# A nanobody against the helical face of ribosomal protein bL17

A proline set within a helix marked this site on bL17, a protein of the bacterial large ribosomal subunit. Its nonpolar ring lay among hydrophobic side chains, with charged residues around the edges. All structures and binding effects described here were predicted by computation, and none was measured.

Target sequence: MRHNKKKITLGREKKPREAMFRNLAQSLILHGNIRTTQAKAKALRGVIEPLITIAKKADGLTARRQIQAVLYTDEAINKLVKEVGSKYKDRQGGYTRVIKLPPRKNDGALMARIELV

Starting nanobody sequence: QVQLVESGGGLVQAGGSLRLSCAASERGFRVRGHGWFRQAPGKEREFVAAIYRMFSIKDYADSVKGRFTISRDNNKNTISLQMNSLKPEDTAVYYCAATTRYASIRNPDYVDHWGQGTQVTVSS

The predicted pose of the binder on its target:
Amino acid sequence: MRHNKKKITLGREKKPREAMFRNLAQSLILHGNIRTTQAKAKALRGVIEPLITIAKKADGLTARRQIQAVLYTDEAINKLVKEVGSKYKDRQGGYTRVIKLPPRKNDGALMARIELV
Amino acid sequence: QVQLVESGGGLVQAGGSLRLSCAASERGFRVRGHGWFRQAPGKEREFVAAIYRMFSIKDYADSVKGRFTISRDNNKNTISLQMNSLKPEDTAVYYCAATTRYASIRNPDYVDHWGQGTQVTVSS
């Protein structure tokens, strides 16, 4: 009998939360700003800030492997490595700004725009 | 309350290996990143490595890249630093670090919690 402790290697799906943050990170890098909830904007900083930090080092293989574990389009990966990492080469963190927006009408959700500075 | 307890330090010959562990308790706080810093006598505390909760993004100081590996065991709530090919220059007190902020801990000002440190001595 196979070890049945959720032998998930065959049927494991990406967690919905990770997929959402991959998409948010992609959009932020490609467009420079996005609108989302304040909670998501704050949490997205926890992905983007380390990602830009490793992109700045540009040591090639190691940095690119980690970026590819998060971003999934060549366009976003290339923009991060070639443009964004270079833009912030002399900056020590603080690569994003979170701007509060009016609450969302239907549910009053606290909204924000997060943008690259 | 975040509490950090290091273990695994000691004396090792150059070229050898050590594995540091950091037991982390995150009661009441959400830790978003862990790392290791080190401080040699007469020098400033310097960044060694970090691992972040989202996507397990890892960051290494240039001086240790390729030789050190940071990892996290979410089930045991431990952070480890595997140190290979040790050099006398790696001799220092090693501190486990944690942040509850959404920030890179390369800047130690974003570290919210420090361990007490464990001595690593690499003899030639």

Residues are numbered sequentially along each chain, without an antibody numbering scheme.

The starting nanobody relied heavily on CDR2. Its Tyr52, Met54, Phe55 and Ile57 covered that proline, Pro50, and the target's Phe21, Val47, Ile54 and Val70. From CDR3, Tyr102 lay along the target's Lys42, Ala43, Arg45 and Gly46. Two framework residues formed salt bridges, Asp62 with the target's Lys57 and Lys65 with the target's Asp59. Each design was made from the running best and compared with it.

## CDR2 and the hydrophobic patch

The first design combined Y52F, K58L and Y102L, and predicted affinity fell. Phe52 still rested on the target's Pro50, and Leu58 kept the hydrogen bond to the target's Gln66, which needed only the backbone. Leu102 reached the target's Arg45 but gave up Lys42, Ala43 and Gly46, while the binder's Ile57 picked up the target's Leu51. The reduced coverage at 102 was a plausible cause, although the three replacements could not be separated.

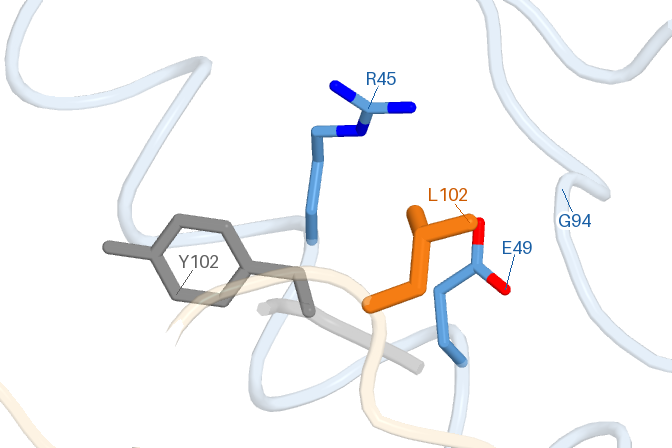
Y102L near the target's Arg45, Glu49 and Gly94, with the old binder laid onto the new pose, the old side chain gray, the new one orange and target residues blue. Dashes in these pictures mark polar contacts in a single prediction; the discussion ignores those that don't recur across predictions.

With M54F, the modelled interaction became much weaker, and no reliable binding arrangement emerged. The binder's Met54 had fitted against the target's Phe21 and Val47. Methionine can bend to follow a surface, so the rigid, wider phenyl ring may have been too awkward for the space.

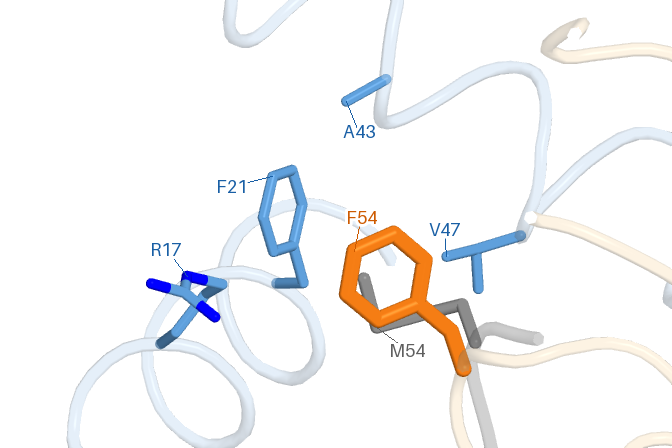
M54F beside the target's Arg17, Phe21, Ala43 and Val47.

I57L raised predicted affinity and became the running best. Isoleucine had touched the target's Pro50, Ile54 and Val70, whereas leucine kept Ile54 and met Leu51 and Gln66. The binder's Asp59 also slipped off the target's Ile54. The two side chains are the same size, so moving the branch one carbon outward probably gave a better fit toward Leu51.

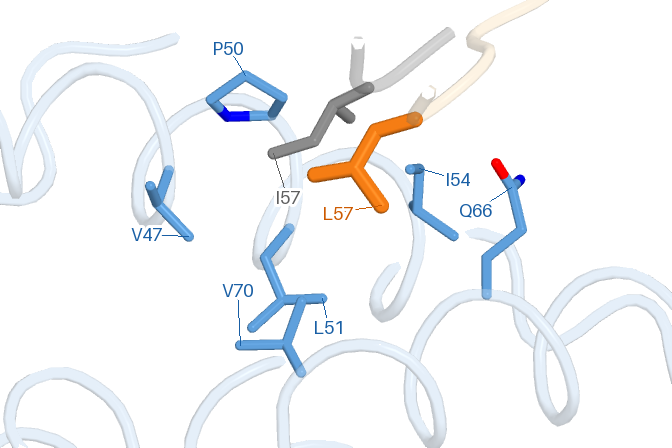
I57L among the target's Pro50, Leu51, Ile54, Gln66 and Val70.

## The helix from Lys42 to Lys57 and its neighbours

Together, R32F, Y102V and I105L were expected to reduce affinity sharply. In CDR1, Phe32 reached the target's Gly46 and Pro50, where arginine had made no lasting contact. Val102 touched Arg45 in place of tyrosine's Lys42, Ala43 and Gly46, and position 105 stayed clear of the target. The binder's Leu57 also lost the target's Gln66. The new aromatic contact evidently did not offset the combined cost.

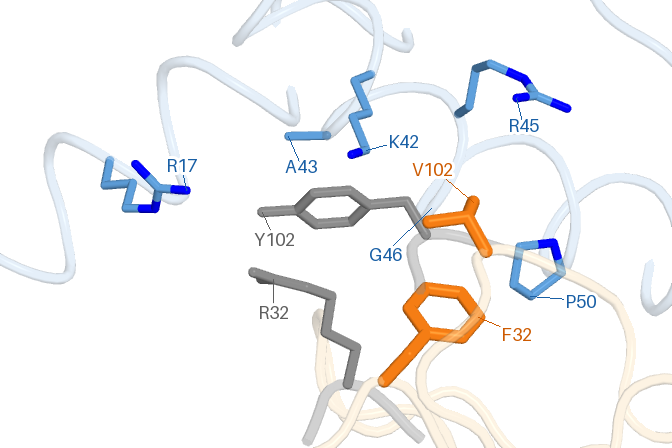
Y102V and R32F with the target's Lys42, Ala43, Arg45, Gly46 and Pro50.

Predicted affinity dropped steeply with D59R, and the nanobody could no longer be placed with confidence. The binder's Asp59 had only grazed the target's Thr53, but the target's Lys57 was nearby. A long, positive side chain may have crowded that spot or been repelled by the lysine.

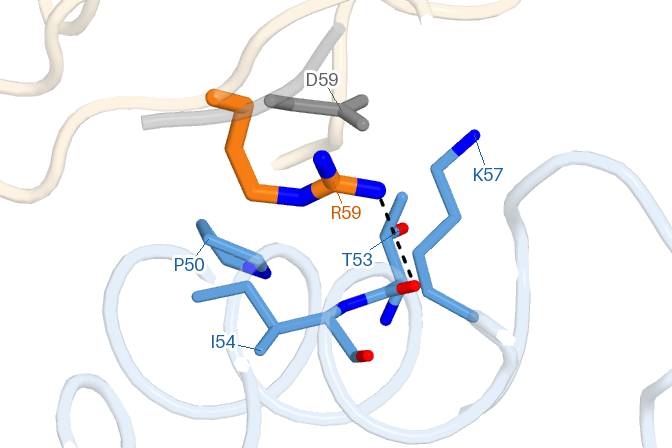
D59R near the target's Pro50, Thr53, Ile54 and Lys57.

Y52L also made the modelled interaction far weaker, leaving the binding position uncertain. The binder's Tyr52 had lain against the target's Pro50. Aromatic faces pair well with proline rings, and leucine, though hydrophobic, may have had the wrong shape to take over.

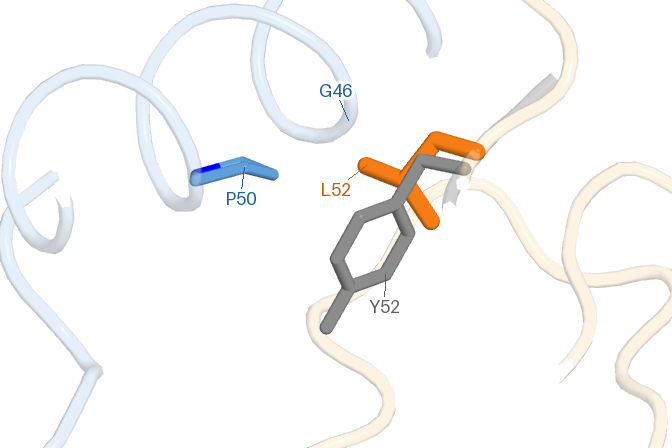
Y52L next to the target's Gly46 and Pro50.

When Y102V was tried alone, predicted affinity fell. Valine again traded the target's Lys42, Ala43 and Gly46 for Arg45, suggesting that a small, branched side chain could not cover the helix as a flat ring did. The binder's Leu57 gained Pro50, but its Asp62 lost the salt bridge to Lys57 and its Arg106 left Thr53. The fall was smaller than when R32F and I105L were included, so one or both of those had probably added to the earlier loss.

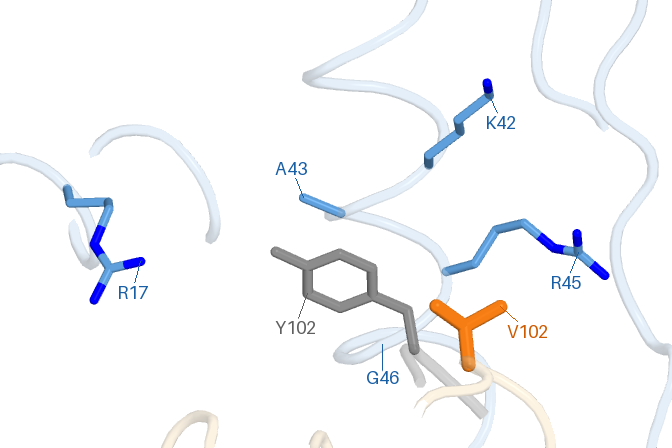
Y102V beside the target's Lys42, Ala43, Arg45 and Gly46.

The F55V design had a weaker modelled interaction. The binder's Phe55 had spanned the target's Glu18, Phe21, Arg22, Val47 and Val70. Valine kept the last three and added a backbone hydrogen bond to Arg22, but fell short of Glu18 and Phe21. Nearby, the binder's Leu57 gained Pro50 and Val70 and its Asp59 regained Ile54, while both Leu57 and Lys58 lost their hold on Gln66. The ring's reach appeared to be worth more than these new contacts.

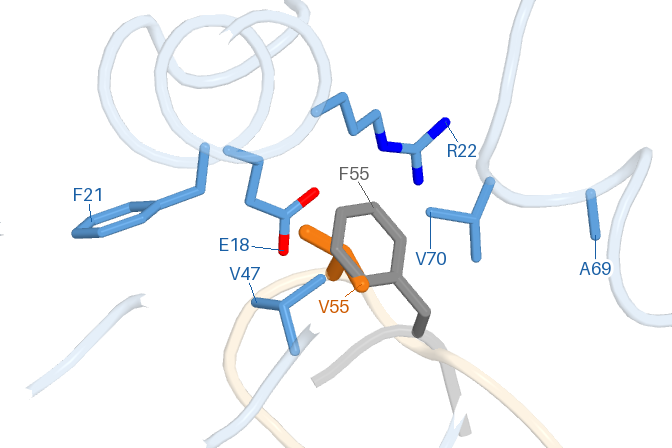
F55V among the target's Glu18, Phe21, Arg22, Val47 and Val70.

A design carrying R27Y, D59Y and S104D showed a large fall in predicted affinity and yielded no dependable complex. Beforehand, the binder's Arg27 had no steady contact, its Asp59 brushed the target's Thr53 and its Ser104 brushed Glu49. Extra bulk at 59 or an acid next to Glu49 could each have been responsible.

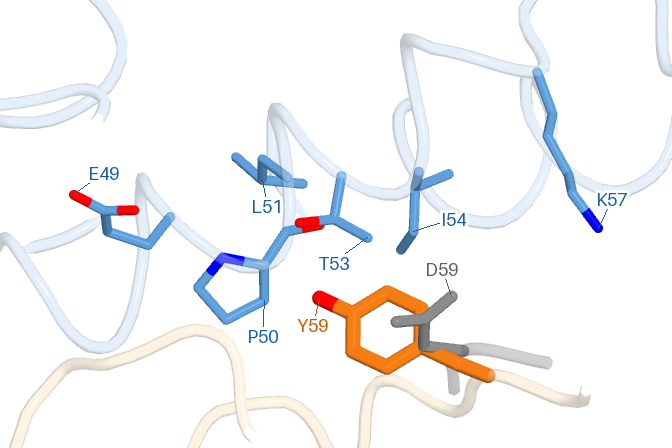
D59Y with the target's Glu49, Pro50, Thr53, Ile54 and Lys57.

## The surface around Pro50 and Ile54

Y52E was expected to reduce affinity. Glutamate still touched the target's Pro50, and the binder's Leu57 gained Pro50 and Val70, but its Met54 lost Val47 and its Arg106 lost Thr53. A carboxylate was presumably a poorer partner for proline than the aromatic ring. The contacts did not explain why it cost less than leucine had.

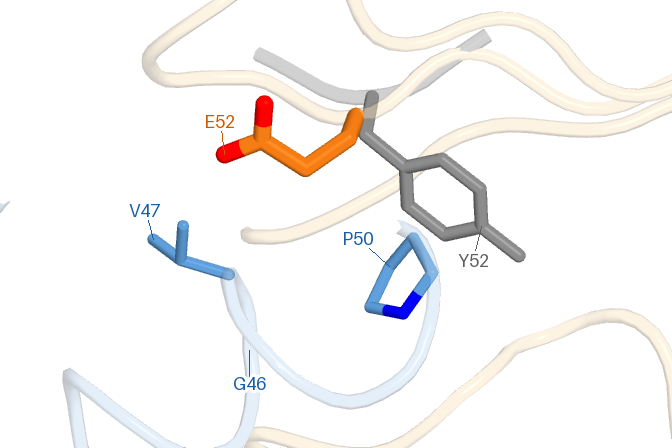
Y52E beside the target's Gly46, Val47 and Pro50.

The modelled interaction weakened with L57M. Methionine kept the target's Leu51 and Ile54, lost Gln66, and spread onto Val47, Pro50 and Val70. Touching more of the target was no advantage here, perhaps because a flexible chain gives up more freedom on binding and fits less snugly than leucine.

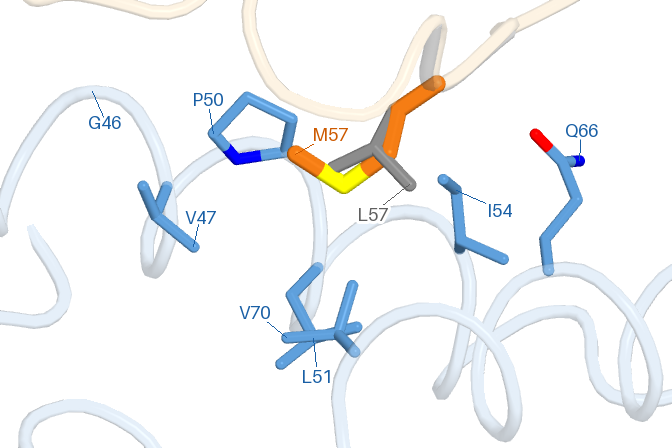
L57M among the target's Val47, Pro50, Leu51, Ile54, Gln66 and Val70.

L57S lowered predicted affinity greatly, and no well-defined pose remained. Leucine had filled the space by the target's Leu51, Ile54 and Gln66. A short, polar serine would likely leave that largely hydrophobic surface uncovered.

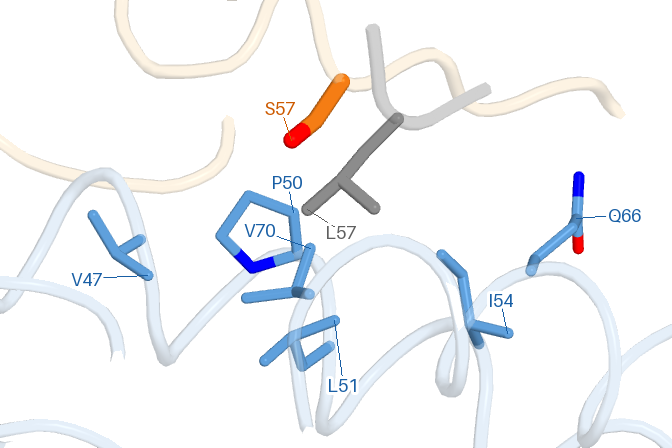
L57S with the target's Leu51, Ile54, Gln66 and Val70.

## CDR3 and the edges of the site

With R27Y, Y102R and A103E, the modelled interaction was much weaker and its geometry unresolved. Of the three original residues, only Tyr102 had steadily touched the target, at Lys42, Ala43 and Gly46. Arginine there would bring positive charge toward the target's Lys42 and Arg45, a possible cause that this design did not isolate.

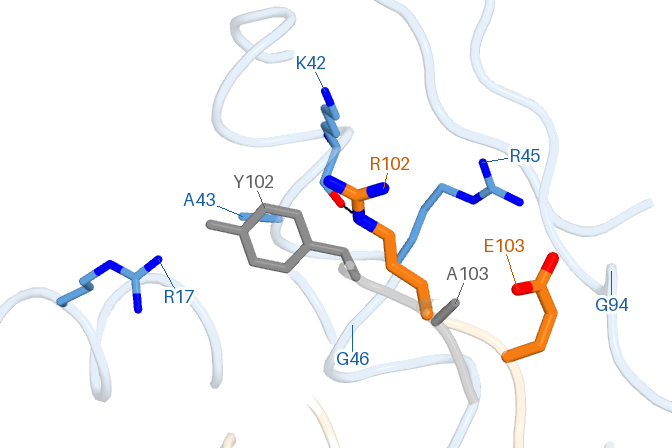
Y102R and A103E near the target's Arg17, Lys42, Ala43, Arg45 and Gly46.

The combination of R101E, S104V and P108E was expected to enhance affinity, and all three were carried into the running best. Where serine had just reached the target's Glu49, Val104 settled against both Glu49 and Pro50. The binder's Leu57 gained Pro50, and its Arg106 moved from Thr53 to Gln92. Neither new glutamate made a lasting contact, although their negative charge may have suited a target rich in lysine and arginine. The gain could have come from packing, charge or both.

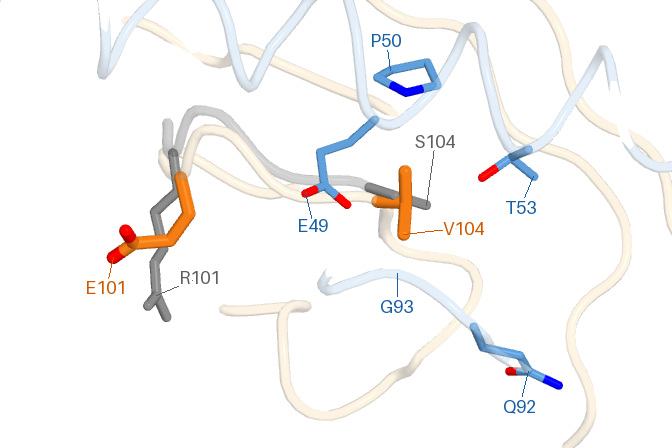
S104V and R101E with the target's Glu49, Pro50, Thr53 and Gln92.

Predicted affinity rose with F29D, which joined the running best. This CDR1 position had no steady target contact as either phenylalanine or aspartate, so the contacts offered no explanation. Long-range attraction to the basic target or a change in loop shape remained possible.

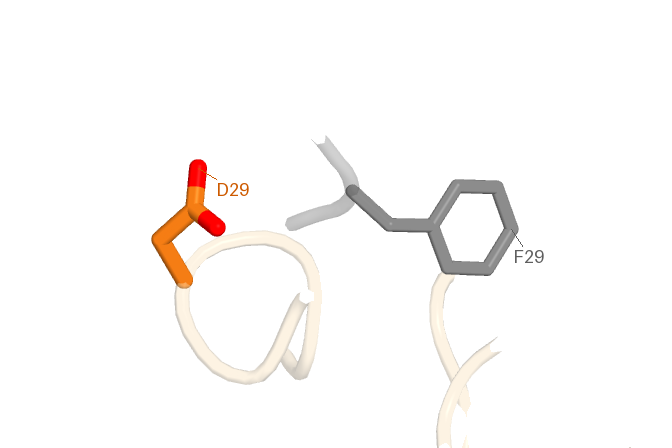
F29D, with the old binder laid onto the new pose and no target residue close enough to be drawn.

D59T, V104T and Y110F together weakened the modelled interaction considerably. Thr59 gained a seat on the target's Pro50 and Thr53, but Thr104 lost Pro50 and only skimmed Glu49. Phe110 lacked tyrosine's faint contact with Gln92 and Gly94. Elsewhere, the binder's Tyr102 exchanged contact with Arg45 for a hydrogen bond to Arg17, its Leu57 left Leu51, and its Arg106 left Gln92. Swapping a methyl for a hydroxyl at 104 may have loosened the packing, but the changes were too widespread to assign to one replacement.

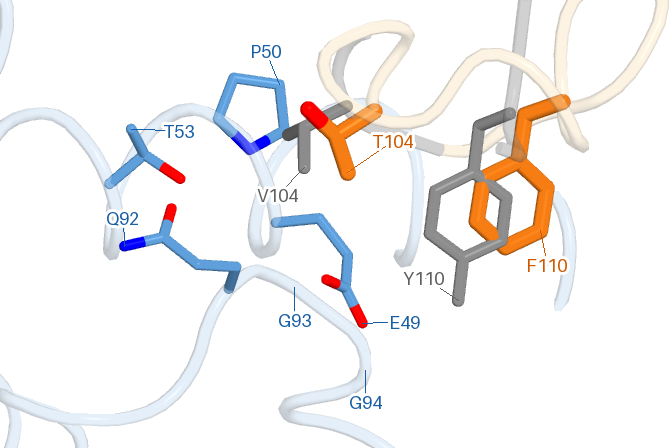
V104T and Y110F near the target's Glu49, Pro50, Gln92 and Gly94.

F55Y brought a large fall in predicted affinity. Tyrosine formed hydrogen bonds with the target backbone at Glu18 and Arg22 and kept Val47 and Val70, but lost Phe21. The salt bridge between the binder's Lys65 and the target's Asp59 also disappeared. Accommodating the hydroxyl may have shifted the ring and the nanobody with it. Both valine and tyrosine had lost Phe21, which suggested that this aromatic contact mattered.

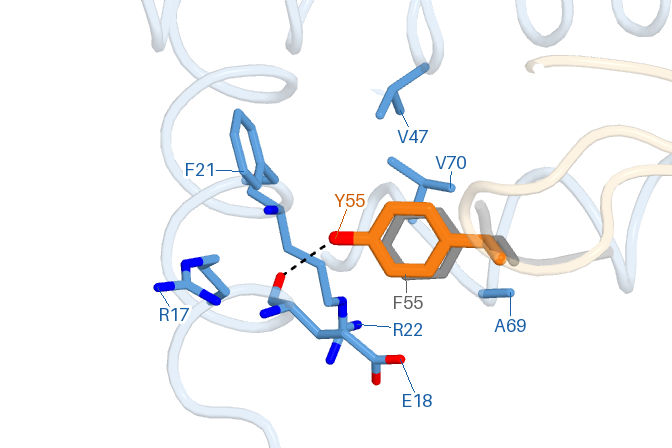
F55Y among the target's Glu18, Phe21, Arg22, Val47 and Val70.

R106K was expected to reduce affinity. Lysine remained close to the like charge of the target's Lys57 and lost arginine's contact with Gln92. It probably kept the repulsion without offering the flat guanidinium surface that had compensated for it.

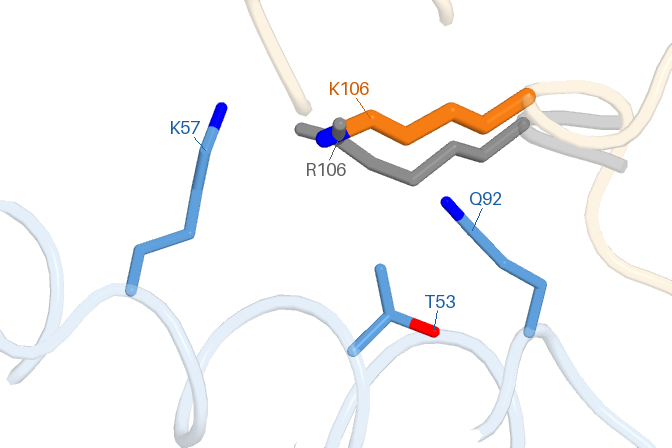
R106K near the target's Thr53, Lys57 and Gln92.

## The interface as a whole

The best design overall carried F29D, I57L, R101E, S104V and P108E. Its predicted affinity was far higher than the starting nanobody's, and its interface was modelled with confidence.

Final nanobody sequence: QVQLVESGGGLVQAGGSLRLSCAASERGDRVRGHGWFRQAPGKEREFVAAIYRMFSLKDYADSVKGRFTISRDNNKNTISLQMNSLKPEDTAVYYCAATTEYAVIRNEDYVDHWGQGTQVTVSS

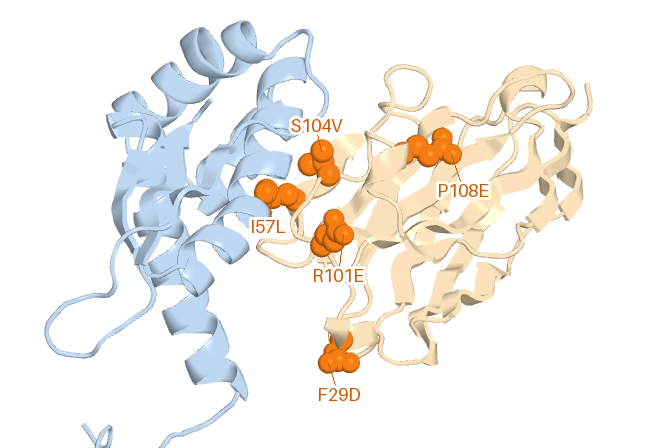
The whole final complex, with the target pale blue, the binder pale orange and the side chains that differ from the start as orange spheres.

The predictions favored closely fitted, largely hydrophobic side chains in the binder's CDR2. These were tyrosine at 52 against the target's Pro50, flexible methionine at 54 against Phe21 and Val47, phenylalanine at 55 reaching Phe21, and leucine at 57 against Leu51 and Ile54. In CDR3 they favored tyrosine at 102 along the helix from Lys42 to Gly46 and arginine at 106 beside Gln92. Valine at 104 covered Glu49 and Pro50, though its benefit was never isolated.

Polar contacts completed the modelled interface. The binder's Asp62 and Lys65 paired with the target's Lys57 and Asp59, its Lys58 backbone bonded to Gln66, and its Asn107 bonded to the backbone of Gln92. Added acids were favored away from the contact surface, at 29 alone and at 101 and 108 as part of a group.

The predictions argued against giving up the ring at 52, 55 or 102, adding a ring at 54, or introducing a hydroxyl at 55 or 57. They also favored keeping the binder's Asp59, although only arginine was tried alone there. Extra contacts or hydrogen bonds were a poor guide to predicted affinity when they came at the expense of the existing hydrophobic fit.